The surface that this antibody Fv covers on its target, the phosphocarrier protein of Salipaludibacillus, is formed mainly by two helical stretches and the loops beside them. One stretch mixes small and hydrophobic residues with a histidine and a glutamine, while the other is rich in glutamate and leads into a serine-rich loop.

Target sequence: MKVQKVIQVKDPFSVPAILSFVHLCSQYASDVYMYKGTIAYNPKCVLGAVQVMILLKESDEVTLIAEGSDAEEALGHIEEFFLSSCSPPVLKES

Starting Fv: VH: DVQLQESGPSLVKPSQTLSLTCSVTGDSVSRFSWSWIRKFPGNRLEYMGYVSRSGSTRYNPSLKSRISITRDTSKNQYYLDLNSVTTEDTATYYCANLFLDYWGQGTLVTVSA VL: DIVLTQSPATLSVTPGNSVSLSCRASQSINHDLHWYQQKSHESPRLLIKFASFLESGIPSRFSGSGSGTDFTLSINSVETEDFGMYFCQQSIERLPTFGGGTKLEIK

Here is the predicted structure of the unmutated complex.
């Protein structure tokens, strides 16, 4: 099974949040691919994930592709991670 | 904004099934994964399990033979069923999202003869 | 299962003083430790995520530190609204676990 999703970043990621994300991805058997623009990264690899995700800002877009027997669950939980409160508090601006 | 509200009976007899509903407002229940957590009278918290957005489930091994978490997209609700309850299942039950950053208000369920 | 041990079980403090609450994990959980406050008749409220990051709307007198197995929640100059239960929670596994809690009460 192969699934794909474009995810809009809600909040910037802290280093601990990125490490937690790498661990989350590693819990699934599916291959996962992360694209920022044309650059592809393996989110099961700490160094690659940190280099990309530390630079993500609100409203940036990331494309995630999962392929394997648990691909739909993996991608769904990954999307929820991006949508949850997984970054430092940000003062609300009006 | 997503809001969660637990509902169900406040009293259940031993050996029966405890059935609770979490009503989701502000977004579709099928778009996210959803959790059940309980707090025992000694202030001990226990994570019970989740239903994923794909419909797959993961349960606390201590409850695996007794627990079922399901959802109904037409009613925008998800459910907890806990079979064969005993007085040790007396607790406040909470619904929450997968990553536990927002919770319902909780509902106390007493299991008593 | 990953066991989280919180100490002390109860902490009595005079408002205005500072306190620290401990959470110890039975194995390394990196930074995947979160702190919750629960006042009487309320649901848990997320205070600190990933050991040290304050959730939006939480007063700056709260802070968190630690990594691996040893974590600390600190409250600088405790206020009367801070009394209640405090729980730590690990998220390194798909099924999280909680600490046994620390009750913060007025001395």
């Amino acid at each position: 099974m192969k699934v794909q999703k474009v995810i809009q970043v809600k909040d910037p990621f802290s280093v601990p949040a990125i490490l937690s994300f790498v661990h989350l991805c590693s819990q699934y058997a599916s291959d996962v691919y992360m694209y920022k623009g044309t650059i592809a990264y393996n989110p099961k690899c700490v160094l690659g994930a940190v280099q990309v995700m530390i630079l993500l800002k609100e409203s940036d877009e990331v494309t995630l592709i999962a392929e394997g027997s648990d691909a739909e669950e993996a991608l769904g939980h990954i999307e929820e991670f991006f949508l949850s409160s997984c970054s430092p508090p940000v003062l609300k601006e009006s | 904004d997503v809001q969660l509200q637990e509902s169900g009976p406040s009293l259940v007899k031993p050996s029966q099934t405890l059935s609770l509903t979490c009503s989701v407002t502000g977004d579709s229940v099928s778009r996210f994964s959803w959790s059940w957590i309980r707090k025992f009278p000694g202030n001990r918290l226990e994570y019970m399990g989740y239903v994923s957005r794909s419909g797959s489930t993961r349960y606390n091994p201590s409850l695996k033979s007794r627990i079922s978490i399901t959802r109904d997209t037409s009613k925008n609700q998800y459910y907890l069923d806990l079979n064969s309850v005993t007085t040790e299942d007396t607790a406040t039950y909470y619904c929450a999202n997968l990553f536990l950053d927002y919770w319902g208000q909780g509902t106390l369920v007493t299991v008593s003869a | 299962d990953i066991v989280l041990t919180q100490s002390p079980a109860t902490l009595s403090v005079t408002p205005g003083n500072s306190v620290s609450l401990s959470c110890r994990a039975s194995q390394s959980i990196n930074h995947d430790l979160h702190w919750y406050q629960q006042k009487s008749h309320e649901s848990p409220r997320l205070l600190i995520k990933f050991a040290s990051f304050l959730e939006s709307g939480i007063p700056s007198r709260f802070s968190g530190s630690g990594s691996g197995t040893d974590f600390t929640l600190s409250i600088n100059s405790v206020e009367t609204e801070d009394f209640g239960m405090y729980f730590c929670q690990q998220s390194i596994e798909r099924l999280p676990t909680f600490g046994g809690g620390t009750k913060l009460e007025i001395k």

All structures and outcomes here are computed rather than measured, so every statement about binding is a prediction drawn from a model of the interface. Numbering is sequential along each chain, not by an antibody scheme. Binder residues are marked VH or VL, and unmarked residues belong to the target. Each mutant is compared with the parent sequence, meaning the best design so far.

The first mutant is VH Arg53Tyr/Asp101Met. In CDR-H2, VH Arg53 forms a salt bridge with the target's Glu79 and rests against Gly76, close to the like charge of Lys5. In CDR-H3, VH Asp101 only grazes Ser84. The mutant ranks far lower and is dropped. It cannot be placed on the target with confidence, so there are no new contacts to explain the result, and neither substitution can be blamed alone.

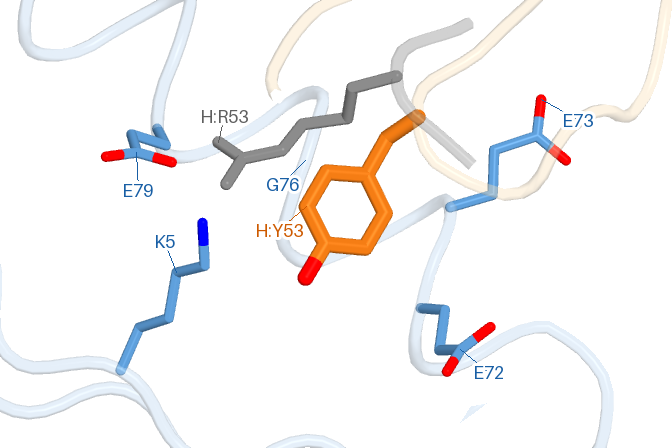
VH Arg53Tyr, with the old side chain in gray, the new one in orange, and target residues Lys5, Glu72, Glu73, Gly76 and Glu79 in blue. Here and below, any dashes link polar atoms that lie close in one sampled model; the text follows the consensus of the predictions, so the two can differ.

VL Ile92Trp alters a CDR-L3 residue that lies against His23 and hydrogen bonds through its backbone to His23 and Gln27. The substitution is predicted to boost binding, and the mutant becomes the parent sequence. The tryptophan keeps both interactions with His23 but loses the bond to Gln27, and VL Arg94 loses a bond to the Gln27 backbone. A broad indole ring probably covers the histidine better than isoleucine does, enough to outweigh those losses.

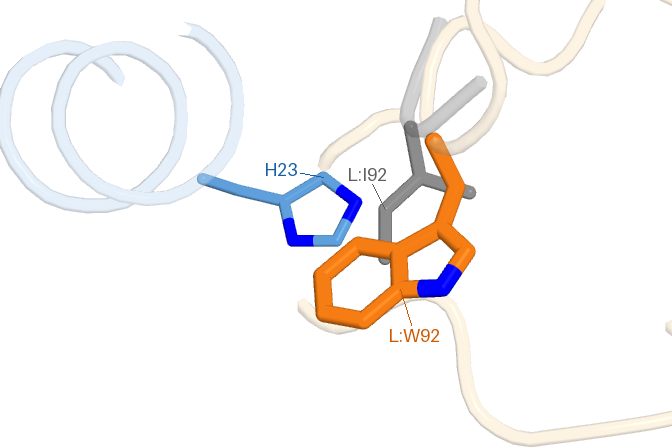
VL Ile92Trp beside the target's His23.

At the same position, VL Trp92Ser replaces the ring that lies on His23 with a small polar side chain. The modelled interface deteriorates sharply, and the tryptophan stays. No reliable arrangement of the complex emerges for this mutant. Since serine could offer the same backbone hydrogen bond, the likely inference is that this position depends on side-chain bulk against His23, which fits the order of tryptophan, then isoleucine, then serine.

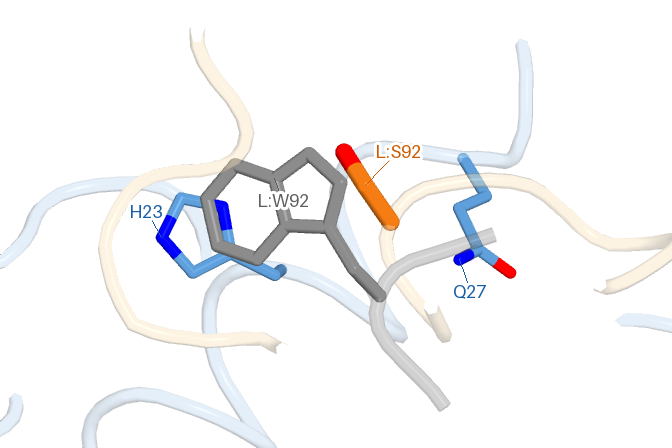
VL Trp92Ser with the target's His23 and Gln27.

VH Phe32Tyr adds a hydroxyl to a CDR-H1 ring that sits against Glu80 and Leu83. It is predicted to be harmless but brings no gain, so the parent sequence is unchanged. The tyrosine holds on to Glu80 and loses Leu83, which suggests that the leucine contact contributes little.

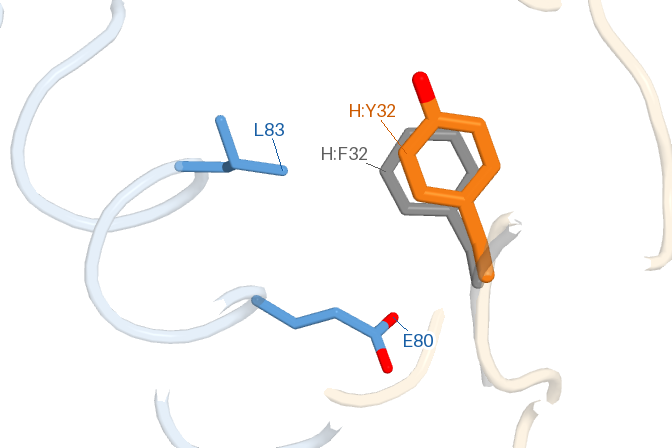
VH Phe32Tyr with the target's Glu80 and Leu83.

VH Phe32Ile exchanges that same ring, with its contacts to Glu80 and Leu83, for a branched aliphatic group. This mutant ranks about level with the parent sequence and is not carried forward. Isoleucine also leans on Glu80 alone, so an aromatic ring appears to be optional here.

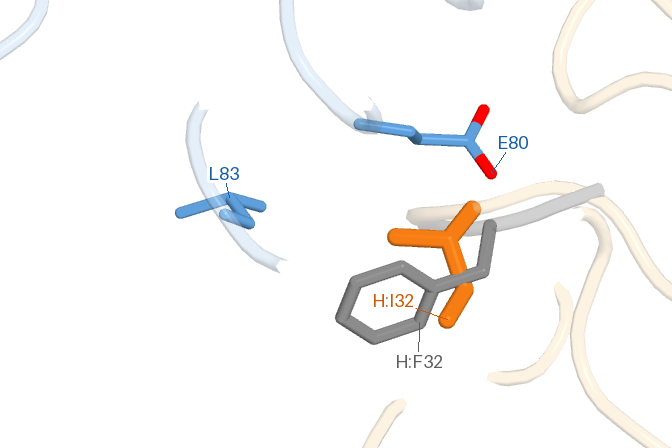
VH Phe32Ile with the target's Glu80 and Leu83.

VH Ser54Lys/VL Arg94Tyr changes both chains. VH Ser54 touches Glu72. VL Arg94, in CDR-L3, forms a salt bridge with Glu73, lies along Tyr28 and hydrogen bonds to it, and bonds to Gln27 through its own backbone. The pair is predicted to diminish binding and is set aside. Neither new residue keeps a consistent contact with the target, and VH Ser52 comes away from His77. New hydrogen bonds, from VH Arg53 to the Gly76 backbone and from VH Asp101 to Ser85, do not make up the difference. Loss of the arginine's network is a plausible cause, though this mutant cannot separate the two substitutions.

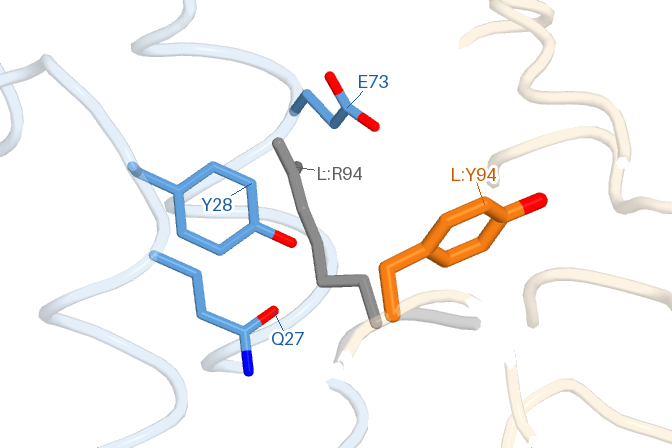
VL Arg94Tyr with the target's Gln27, Tyr28 and Glu73.

VH Phe99Val shrinks a CDR-H3 residue whose ring nestles among Glu80, Phe81 and Ser84. The mutant ranks lower, so phenylalanine is retained. Valine reaches only Ser84, and although VH Leu98 now meets Glu80, both VH Tyr50 and VH Ser52 lose touch with His77. Valine is probably too short to fill the space beside Phe81, and the disturbance seems to spread to CDR-H2.

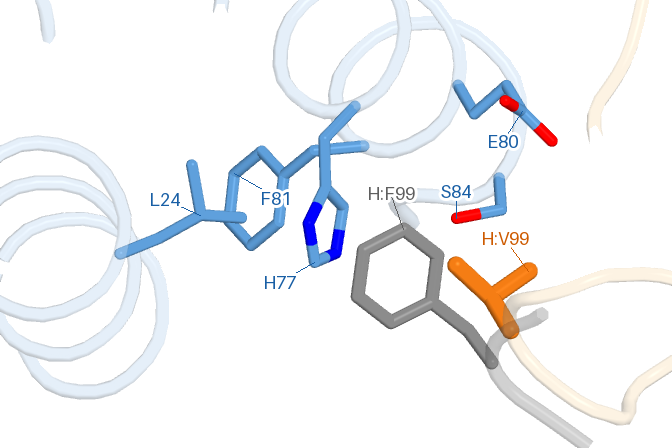
VH Phe99Val with the target's Leu24, His77, Glu80, Phe81 and Ser84.

VL Arg94Thr is a single substitution of the arginine that engages Gln27, Tyr28 and Glu73. It is predicted to be harmful and is discarded. Threonine makes only a glancing contact with Gln27, and VH Ser52 again parts from His77. This mutant isolates the position, which apparently needs both length, to lie along Tyr28, and a positive charge, to pair with Glu73. Neither threonine nor tyrosine offers that combination.

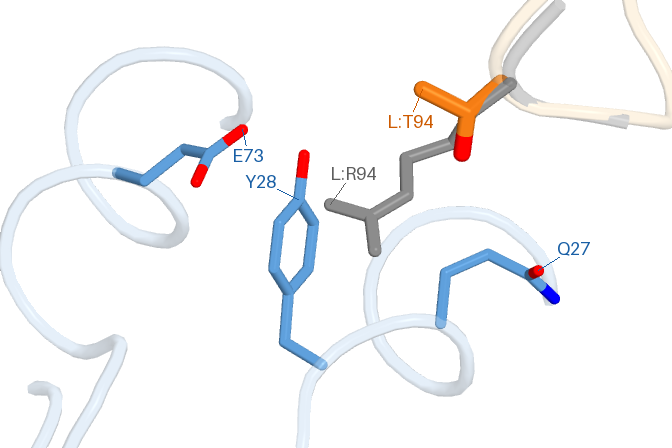
VL Arg94Thr with the target's Gln27, Tyr28 and Glu73.

VH Phe99Asn puts a polar amide where the ring meets Glu80, Phe81 and Ser84. The modelled interface deteriorates, and the parent sequence stands. Asparagine touches Ser84 and hydrogen bonds to it and to the Glu80 backbone, while VL Phe50 picks up Cys86. However, the contact with Phe81 is gone, and VH Tyr50 and VH Ser52 leave His77, just as with valine. Added hydrogen bonds seem a poor replacement for a large ring at this site.

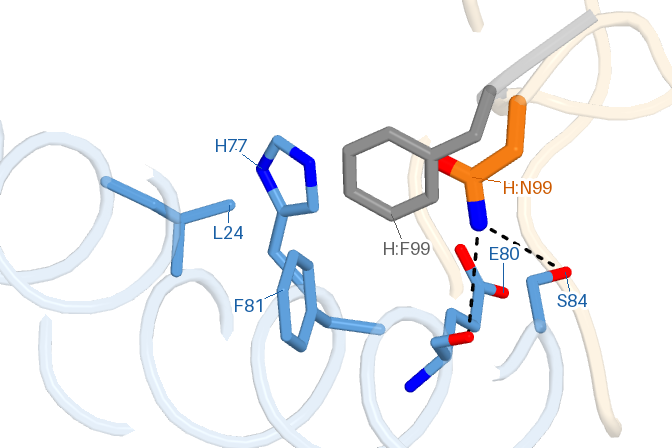
VH Phe99Asn with the target's Leu24, His77, Glu80, Phe81 and Ser84.

In CDR-L2, VL Phe53Glu brings a negative charge to a position that rests on Ser14 and Pro16. Predicted binding is essentially unchanged, and the substitution is not kept. Glutamate gives up the packing and hydrogen bonds to Ser14 instead, which may be a roughly even trade.

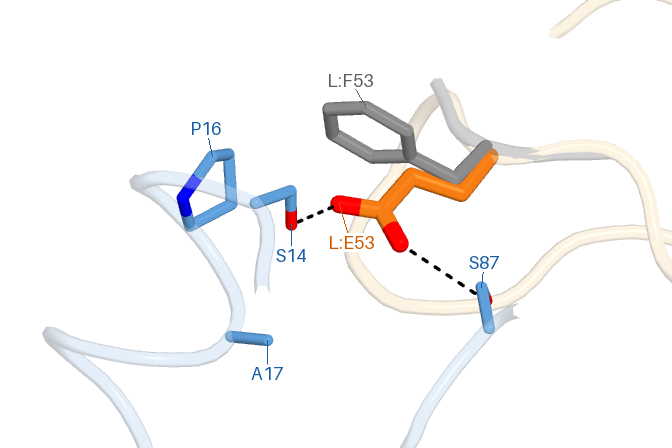
VL Phe53Glu with the target's Ser14, Pro16, Ala17 and Ser87.

VH Phe32Arg introduces a positive charge in place of the ring next to Glu80 and Leu83. The ranking hardly moves, and phenylalanine remains. Arginine merely brushes both residues and forms no salt bridge with Glu80, while VL Phe50 gains a contact with Ser85. With aromatic, aliphatic and charged replacements all neutral, the identity of this side chain appears to matter little.

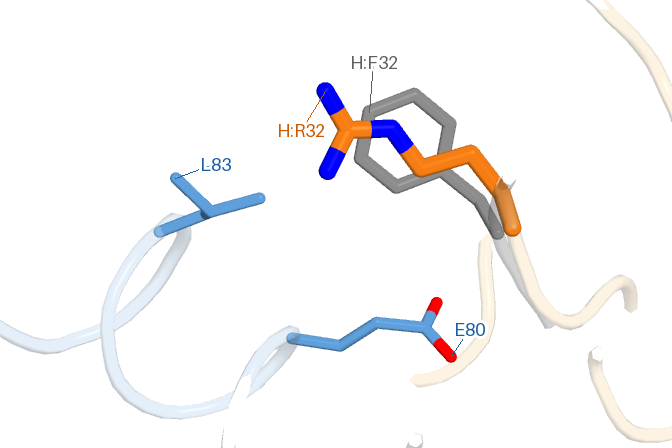
VH Phe32Arg with the target's Glu80 and Leu83.

VL His31Phe changes a CDR-L1 residue that leans on Pro16. The modelled interface improves, and the substitution joins VL Trp92 in the parent sequence. Phenylalanine keeps the Pro16 contact and extends to Leu19. These two residues form a nonpolar patch, which probably suits a hydrocarbon ring better than a polar imidazole.

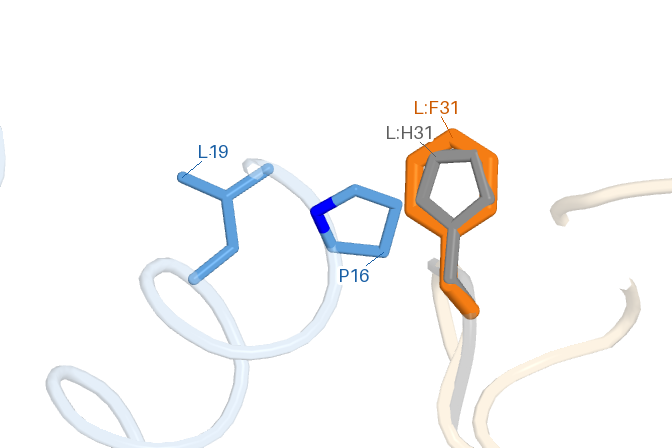
VL His31Phe with the target's Pro16 and Leu19.

VH Leu98Phe/VL Glu55Met replaces a CDR-H3 leucine that abuts His77 and a CDR-L2 glutamate that scarcely reaches Ser87. Together they are predicted to be helpful, and both are carried forward. VH Phe98 stays against His77, and VL Met55 settles against Ser85. Elsewhere, VH Ser52 shifts from His77 to Glu73, the backbones of VL Trp92 and VL Arg94 gain hydrogen bonds to Gln27, and VH Asp101 loses one to Ser84. An aromatic partner may suit the histidine, and removing a negative charge may help against an acidic target, but neither substitution is tested alone.

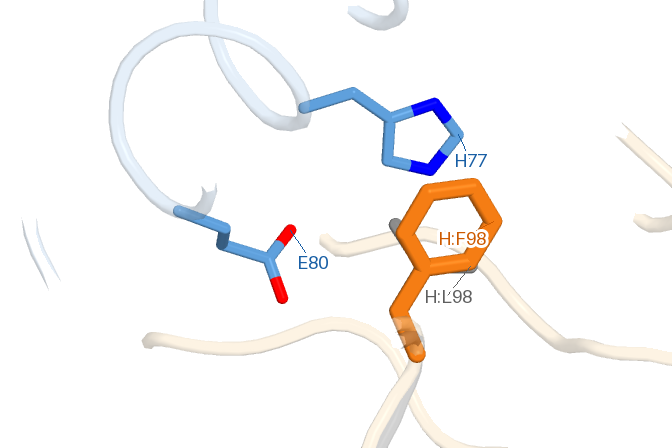
VH Leu98Phe with the target's His77 and Glu80.

VH Arg53Asn shortens and neutralizes the residue that lies over Gly76 and pairs with Glu79. The mutant ranks higher and becomes the parent sequence. Asparagine hydrogen bonds to the Glu72 backbone, and VH Arg31 takes over the salt bridge with Glu79. VH Phe32 also reaches Glu79, and the VH Phe98 backbone bonds to Glu80, while VH Ser33 loses its side-chain bond to Glu80 and VL Arg94 its backbone bond to Gln27. A compact polar residue may let the neighbouring loops fit the helix better. The steep fall of VH Arg53Tyr/Asp101Met may therefore owe more to the bulky tyrosine or the methionine than to the missing arginine, although the parent sequences differ.

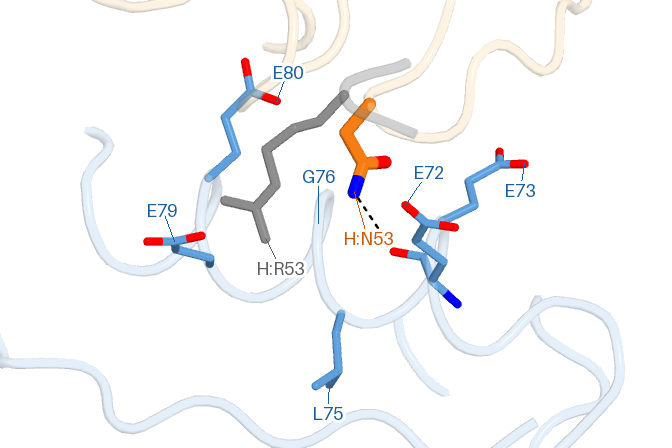
VH Arg53Asn with the target's Glu72, Glu73, Leu75, Gly76, Glu79 and Glu80.

VL Glu93Ser removes a charge from a CDR-L3 position in faint contact with Gln27. The modelled interface is neither better nor worse, so glutamate stays. Serine is just as marginal to Gln27, and VL Phe50 loses a contact with Cys86. This side chain seems to contribute little, despite lying between two sensitive positions.

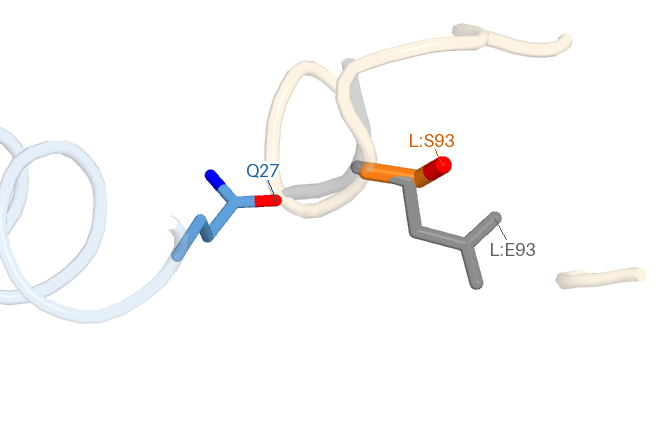
VL Glu93Ser beside the target's Gln27.

The best design overall carries VH Arg53Asn/Leu98Phe and VL His31Phe/Glu55Met/Ile92Trp. It ranks far higher than the starting Fv, and its interface is predicted with confidence.

Final Fv: VH: DVQLQESGPSLVKPSQTLSLTCSVTGDSVSRFSWSWIRKFPGNRLEYMGYVSNSGSTRYNPSLKSRISITRDTSKNQYYLDLNSVTTEDTATYYCANFFLDYWGQGTLVTVSA VL: DIVLTQSPATLSVTPGNSVSLSCRASQSINFDLHWYQQKSHESPRLLIKFASFLMSGIPSRFSGSGSGTDFTLSINSVETEDFGMYFCQQSWERLPTFGGGTKLEIK

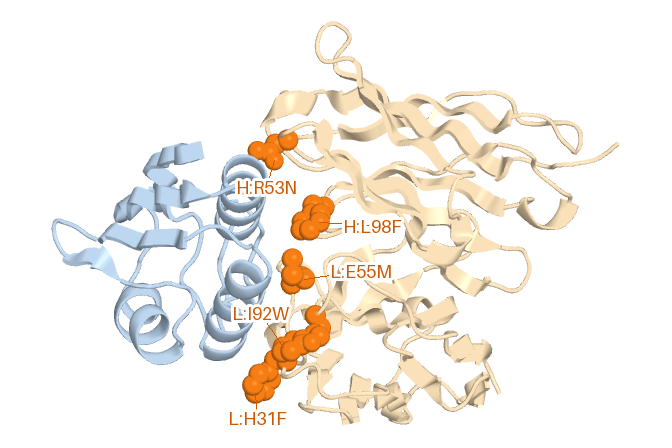
The whole final complex, with the target in pale blue, the binder in pale orange, and the side chains that differ from the start as orange spheres.

Against this target, the predictions favor large aromatic side chains at three sites: tryptophan at VL 92 against His23, phenylalanine at VL 31 over Pro16 and Leu19, and phenylalanine at VH 99 against Glu80 and Phe81. Along the acidic helix, they favor arginine at VL 94 to pair with Glu73, and a compact asparagine at VH 53, with VH Arg31 serving Glu79. VH Phe98 and VL Met55 are supported only as a pair, and the methionine shows no clear contact in the final model. VH Ser33, VH Tyr50, VL Asp32, VL Lys49 and VL Phe50 contact the target in both the starting and final designs, but their importance is untested.

VH 32, VL 53 and VL 93 tolerate the replacements tried and look like the places with room for variation. The predictions argue against small residues at VL 92 or VH 99, against giving up the long, positive side chain at VL 94, and against combining tyrosine at VH 53 with methionine at VH 101.